Side-chain swaps in an antibody Fv against a Rieske domain-containing protein

The target is a Rieske domain-containing protein: MFYVCKLDDLEIGDSIKLEQYKPPIAVIRGESGQVYAIDDTCTHAEASFCDGFVEGDTVECPLHMSVFCLKTGAPDNPPAIKAVATHIVNIKDGDVFIEVQR

The starting Fv, numbered sequentially along each chain, is: VH: EVQLVQSGAEVKKPGASVKVSCKASGYTFTNQFLHWVRQAPGQGLEWIGGIKTGRGRTKYRRKFQGRVTMTADTSTSTVYMELSSLRSEDTAVYYCTRWSITDDGEMTAYWGQGTLVTVSS VL: DVQVTQSPSSLSASVGDRVTITCRSSQSLLLSDYDNVLSWYLHKPGKAPQLLIWGASDRASGVPDRFSGSGSGTDFTLTISSLQPEDFATYYCLQLLEDPDTFGQGTKVEIK

Co-folded model of the target and the binder:
Amino acid sequence: MFYVCKLDDLEIGDSIKLEQYKPPIAVIRGESGQVYAIDDTCTHAEASFCDGFVEGDTVECPLHMSVFCLKTGAPDNPPAIKAVATHIVNIKDGDVFIEVQR
Amino acid sequence: EVQLVQSGAEVKKPGASVKVSCKASGYTFTNQFLHWVRQAPGQGLEWIGGIKTGRGRTKYRRKFQGRVTMTADTSTSTVYMELSSLRSEDTAVYYCTRWSITDDGEMTAYWGQGTLVTVSS
Amino acid sequence: DVQVTQSPSSLSASVGDRVTITCRSSQSLLLSDYDNVLSWYLHKPGKAPQLLIWGASDRASGVPDRFSGSGSGTDFTLTISSLQPEDFATYYCLQLLEDPDTFGQGTKVEIK
Repeated sequence: MFYVCKLDDLEIGDSIKLEQYKPPIAVIRGESGQVYAIDDTCTHAEASFCDGFVEGDTVECPLHMSVFCLKTGAPDNPPAIKAVATHIVNIKDGDVFIEVQR
Repeated sequence: EVQLVQSGAEVKKPGASVKVSCKASGYTFTNQFLHWVRQAPGQGLEWIGGIKTGRGRTKYRRKFQGRVTMTADTSTSTVYMELSSLRSEDTAVYYCTRWSITDDGEMTAYWGQGTLVTVSS
Repeated sequence: DVQVTQSPSSLSASVGDRVTITCRSSQSLLLSDYDNVLSWYLHKPGKAPQLLIWGASDRASGVPDRFSGSGSGTDFTLTISSLQPEDFATYYCLQLLEDPDTFGQGTKVEIK
């Protein structure tokens, strides 16, 4: 389990890129207020979801506009056709932690 | 059932503009990427560009940059493609299309019926 | 831009024939450890294009099993194992690696 940040420091629609992992992990707060963790690299191209656009509990890849569900990691539209891996998020006493699922 | 219904055929003079509509039904309209593809007589299929509904982000093929504008109206679930400075070579059938990934991870494609735009003197 | 080139540009065939169409890409369409971003479409005059194959080899829902796709990287093939009367059409490959999305020039399959 890895400590990420205080929940209050992660605003709605904000993200944190954990570059110590390969591939990097994006920790993203959706518009519901829930926090998600997904592999940061779009499955279509080398684009970072931390540079993407959050709408609802989805993130749009900044390069080719495939939309990915933050909960499942699945794309809704091409050019991406494969999901990214998701990771477990735990929030304890206002602190955000992740458990990497690799 | 997903449907894309396009506006009717248009006849235009060179130098005019045309605005083709594509009304979507049978799915949640926002946050969806719709493409425009055309086919001129005797030619193959040509991608023009697309629009992401909701935020309204667009991407256009370079040859159309500066002449094409794509917009979306979420209140009517309709996307529009406007092509200006029309030339005779813009005579084509224009299609809107939505390409999606199902929950089972399969690609699907939905196409409008096509809109014939004729540019003649 | 990524270019895709089809071969042949046209062919004549009879019902029951095996038909093979190739698509060659100017760049590899194989993503990092993932599927090839190549699709095949069927198009008849007066009708909207119909998706046949996606991911180079995956048949779209409702597409008969006589249609198959193969290949990886830069070279791809659409095969119709036994041509039916409804298969006389123009076929296009489409690459989704990079913008702009580009179609091949088309292969017209005509009745002999």

Every structure and binding outcome here comes from computation, not from measurement.

1. Does the binder attach better after heavy I101Q + light W54R? Heavy I101 lies against target P75, D76, N77, P78 and I81, with a backbone hydrogen bond to D76, and light W54 also rests on I81. No, it is predicted to attach far less well, and the start remains the running best. No reliable bound arrangement emerges. This largely nonpolar patch probably suits hydrophobic side chains better than polar or charged ones, though neither swap is tested alone.

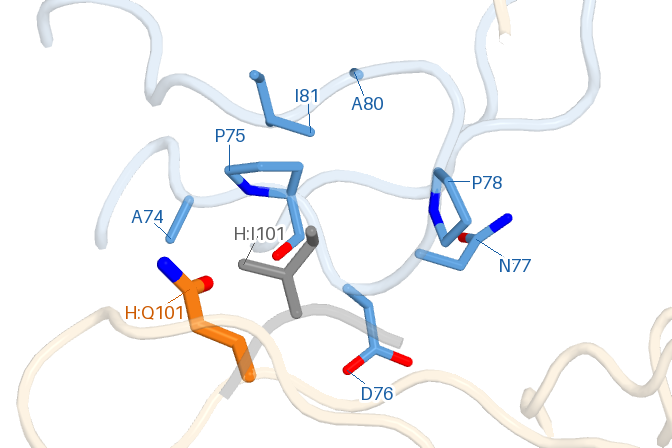
Heavy I101Q beside target P75, D76, P78 and I81, with the old side chain gray, the new one orange and target residues blue. Dashes in these pictures mark polar contacts in a single prediction; only those that persist from model to model count as bonds in the text.

2. Is binding lost or gained with heavy R57Y + light W54T? Heavy R57 forms a salt bridge with target E60 and touches F53 and M65, while light W54 covers target I81. Predicted binding declines, so both swaps are dropped. The tyrosine keeps only M65, and the threonine has no lasting partner. Heavy R55 picks up a bridge to E60, apparently too little to replace the missing contacts.

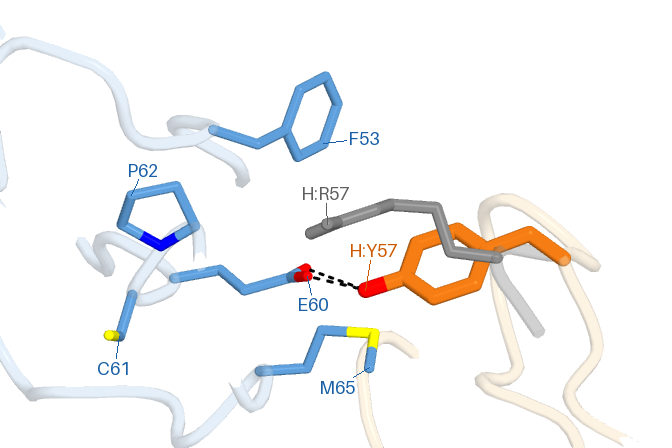
Heavy R57Y with target F53, E60 and M65.

3. Is light D35N + light L96D favourable or unfavourable? Light D35 touches target I81 and pairs with K82; light L96 sits against target P78 and hydrogen-bonds to H44 through its backbone. The prediction is strongly unfavourable, and the start stays. The binder cannot be placed with confidence. Putting a charge against a proline ring could be costly, but this candidate cannot separate that from neutralising light D35.

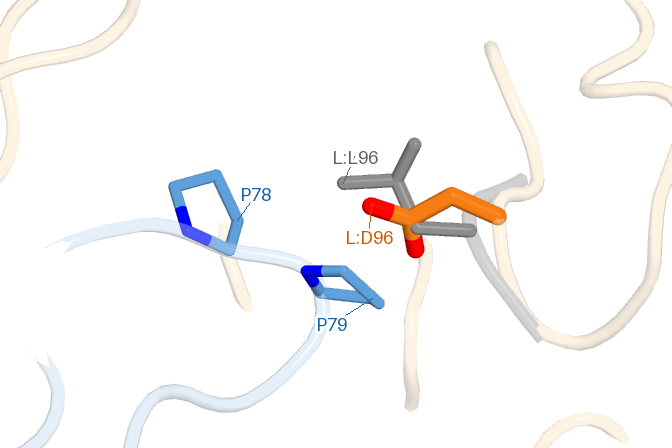
Light L96D laid onto the earlier design's pose, near target P78 and P79.

4. How does binding shift, if at all, with heavy S100K + light E98Q + light D99Y? The original residues only graze the target: heavy S100 at D76, N77 and P78, light E98 at H64, and light D99 at L63 and H64. Predicted binding hardly shifts, and the swaps are not kept. The lysine bridges to target D76, and the tyrosine lies against H64 and bonds to its backbone. These exposed polar contacts may only repay the cost of displacing water.

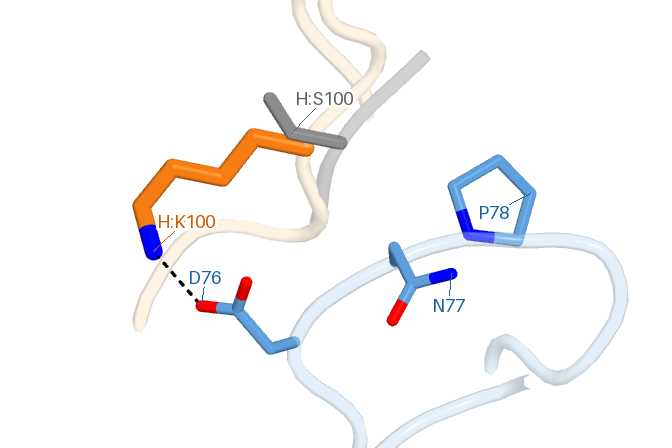
Heavy S100K with target D76, N77 and P78.

5. What's the verdict on light D35Y? The aspartate touches target I81 and makes a salt bridge with K82. The verdict is neutral: modelled binding is about the same, so the running best stands. Tyrosine keeps the I81 contact and gives up K82, suggesting that the bridge is dispensable or that the ring makes up for it.

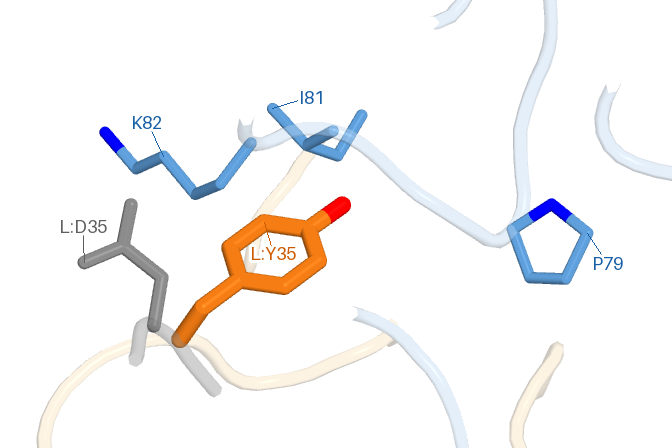
Light D35Y with target P79, I81 and K82.

6. Does heavy R57G + heavy R98G make the binder attach better? Heavy R57 meets target F53, E60 and M65, whereas heavy R98 only brushes target D76. No, predicted attachment is far weaker, and the pair is discarded. There is no dependable complex to inspect. The glycines remove two positive charges near acidic target residues and may also loosen their loops.

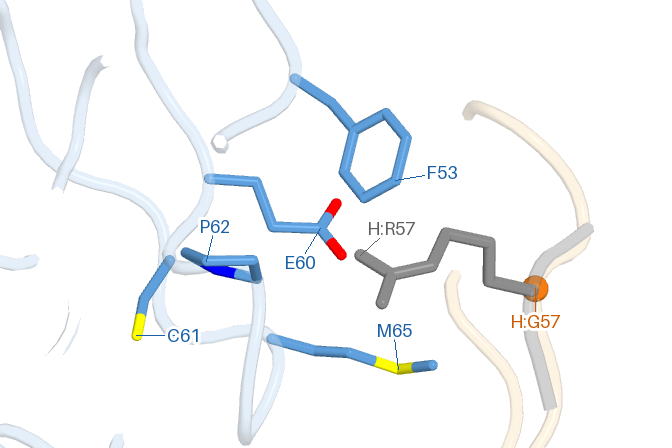
Heavy R57G with target F53, E60 and M65.

7. Is binding lost or gained with light L96D alone? The leucine rests on target P78, with its backbone bonded to target H44. Computed binding falls sharply, and the leucine stays. Again no trustworthy placement emerges, so this swap is enough to cause a drop like that of candidate 3. Aspartate would probably have to shed water beside the proline with no positive partner to compensate.

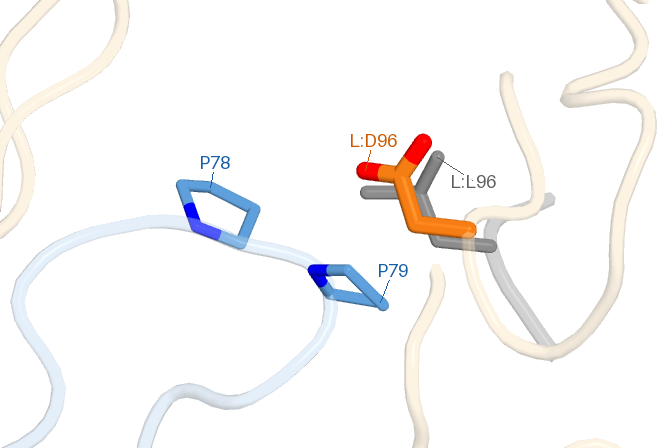
Light L96D with target P78 and P79.

8. Is light L97Y favourable or unfavourable? This leucine reaches target H44 through a backbone hydrogen bond. The swap looks neutral in the prediction and is not carried forward. Tyrosine makes the same bond, which plausibly depends little on the side chain. Elsewhere, heavy F33 gains target E60 and V67, while heavy R57 leaves M65 and light L96 loses its bond to H44.

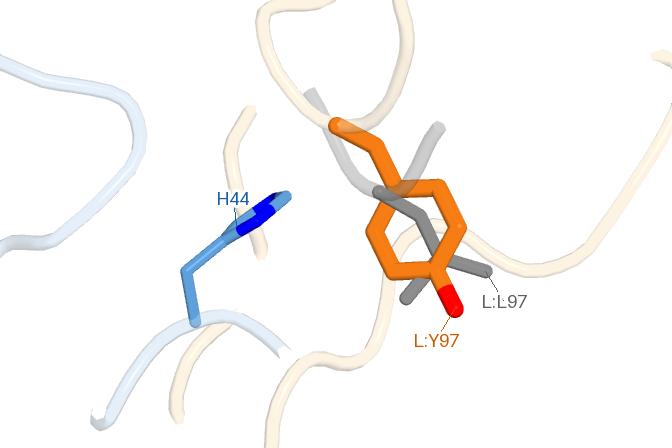
Light L97Y with target H44.

9. How does binding shift, if at all, with heavy F33Y? The phenylalanine leans on target M65. Predicted binding shifts upward, making this the running best. Tyrosine keeps M65, adds contact with target E60 and V67, and hydrogen-bonds to E60. Nearby, heavy R57 gains a salt bridge to target E55, though heavy N31 loses its bond to target T58. The likely advantage is a hydroxyl that reaches the carboxylate while the ring still covers nonpolar surface.

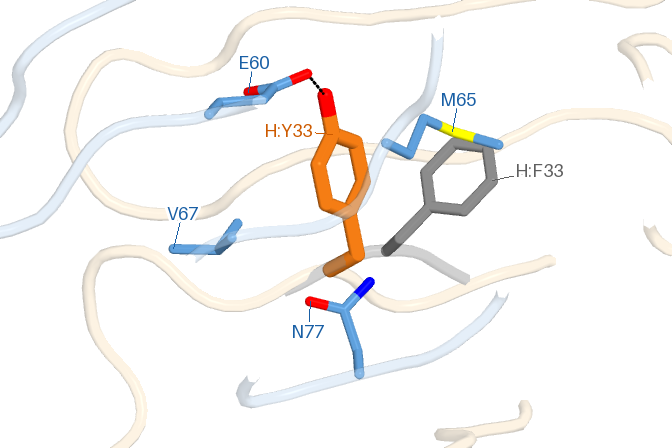
Heavy F33Y with target E60, M65 and V67.

10. What's the verdict on heavy Y33H + heavy R57K + light D99F? Heavy Y33 engages target E60, M65 and V67; heavy R57 touches F53 and bridges E55 and E60; light D99 skims target L63, H64 and M65. It is unfavourable, with much weaker predicted binding, and nothing is kept. Histidine retains M65 and bonds to target N77, lysine bridges only E60, and phenylalanine settles against H64 and M65. A thinner network around the two glutamates may outweigh the added packing.

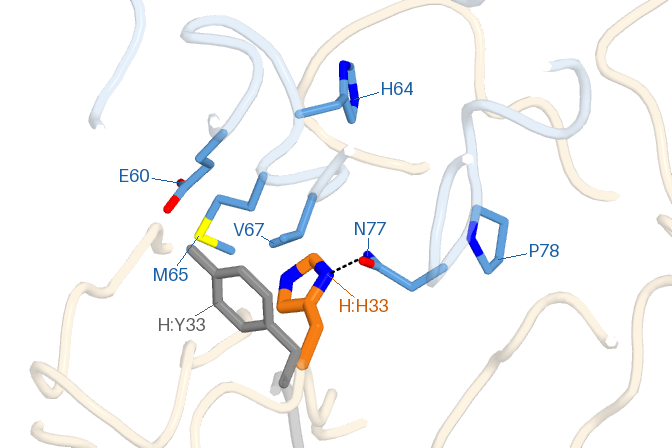
Heavy Y33H with target E60, M65, V67 and N77.

11. Does the binder attach better with heavy R57F + light L31S? Heavy R57 spans target F53, E55 and E60, and light L31 lies against target H44. No, it is expected to attach less well, leaving the running best unchanged. Phenylalanine merely grazes target M65, while serine still touches H44. The arginine's lost salt bridges seem the likelier cause, even with heavy R55 stepping in at E60, but the swaps are not separated.

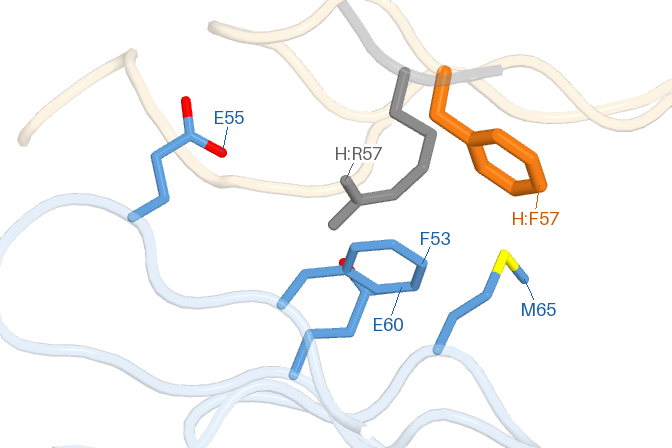
Heavy R57F with target F53, E55, E60 and M65.

12. Is binding lost or gained with heavy R55S + light Y34G? Heavy R55 pairs with target E31 and touches E55, while light Y34 has no consistent target partner. Predicted binding improves, and both swaps join heavy F33Y in the running best. Serine scarcely reaches E55, and glycine makes no stable contact. The contacts do not explain the gain, and neither swap can take the credit alone.

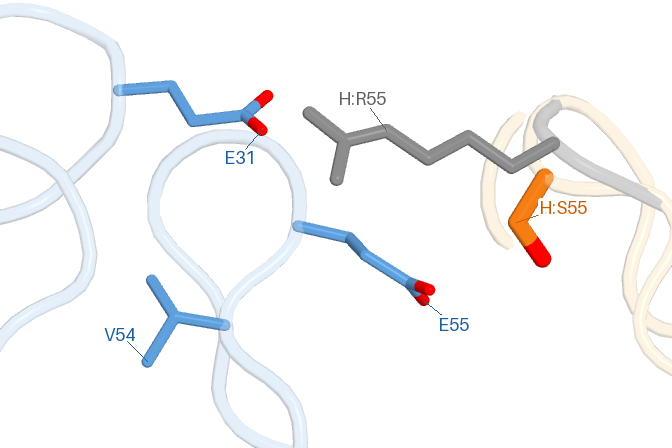
Heavy R55S with target E31, V54 and E55.

13. Is heavy Y33R favourable or unfavourable? The tyrosine hydrogen-bonds to target E60 and covers M65 and V67. The swap is predicted to be highly unfavourable, so tyrosine stays. Arginine keeps M65 but bonds to the backbone of target H64 instead of pairing with E60, and heavy K52 and R57 lose contacts with target E55. Ring shape and hydroxyl placement appear to matter more here than positive charge.

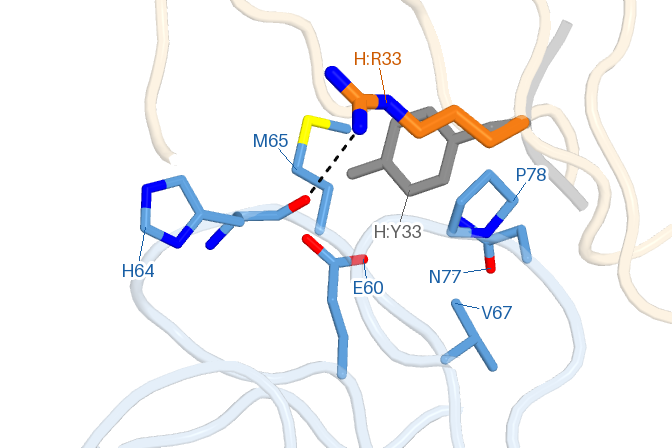
Heavy Y33R with target E60, H64, M65 and V67.

14. How does binding shift, if at all, with heavy N31K + light L97Q? Heavy N31 lightly touches target E55, G56 and V67, and the backbone of light L97 bonds to target H44 and H64. Modelled binding shifts downward, and the pair is set aside. Glutamine keeps both bonds and adds another to H44, while lysine only brushes V67. Heavy K52 no longer nestles against E55, which may contribute, but the contacts offer no clear cause.

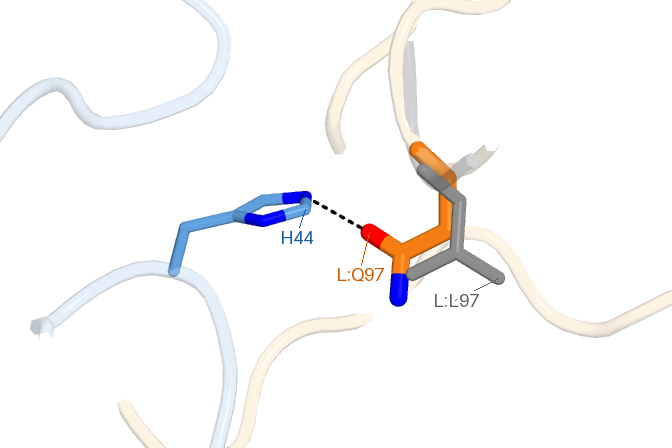
Light L97Q with target H44.

15. What's the verdict on heavy Q32T + heavy S100M + light D99E? All three original residues make only glancing contact: heavy Q32 with target D76, heavy S100 with D76 through P78, and light D99 with L63 through M65. It is favourable: predicted binding improves, and all three swaps enter the running best. Glutamate lies against target M65 and bonds to its backbone, while threonine and methionine stay at the margins. Heavy N31 gains a bond to the backbone of target E55, and light V37 meets target P79. Glutamate's extra reach may help, though its share is not isolated.

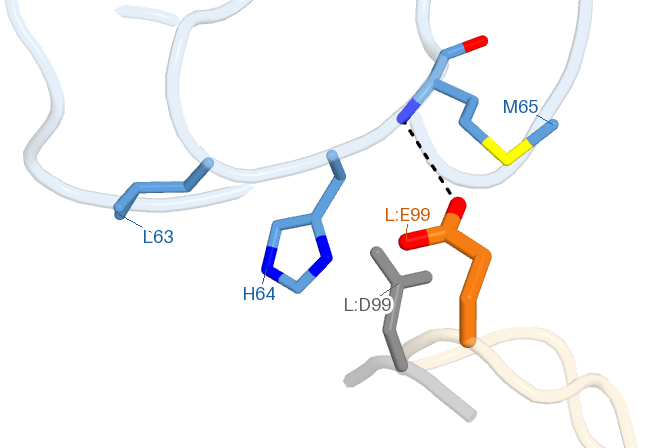
Light D99E with target L63, H64 and M65.

The best design overall is candidate 15, predicted to bind far better than the start and with a confidently modelled interface. It carries heavy Q32T + F33Y + R55S + S100M and light Y34G + D99E.

Its sequence is: VH: EVQLVQSGAEVKKPGASVKVSCKASGYTFTNTYLHWVRQAPGQGLEWIGGIKTGSGRTKYRRKFQGRVTMTADTSTSTVYMELSSLRSEDTAVYYCTRWMITDDGEMTAYWGQGTLVTVSS VL: DVQVTQSPSSLSASVGDRVTITCRSSQSLLLSDGDNVLSWYLHKPGKAPQLLIWGASDRASGVPDRFSGSGSGTDFTLTISSLQPEDFATYYCLQLLEEPDTFGQGTKVEIK

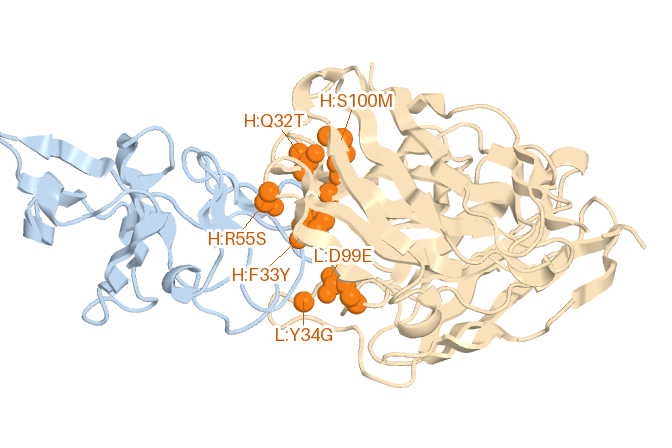
The whole final complex, with the target pale blue, the binder pale orange and side chains that differ from the start as orange spheres.

What does this target want from a binder? Around target E55, E60, M65 and V67, the predictions favour tyrosine at heavy 33, supplying both a ring and a hydrogen bond, with heavy K52 and R57 pairing with the glutamates. Along target P75 to I81, they favour hydrophobic cover from heavy W99, I101 and M107 and light W54 and L96. Light L31 and the backbone of light 97 hold target H44, and glutamate at light 99 reaches target M65. Light 35 accepts aspartate or tyrosine, and small residues at heavy 55 and light 34 do well together.

The predictions argue most directly against aspartate at light 96 and arginine at heavy 33. Every candidate that replaces heavy R57, heavy I101 or light W54 also fares worse, though always with other swaps present. Overall, they favour keeping the target's proline-rich loop under nonpolar side chains and placing positive charge where it can reach target E55 and E60.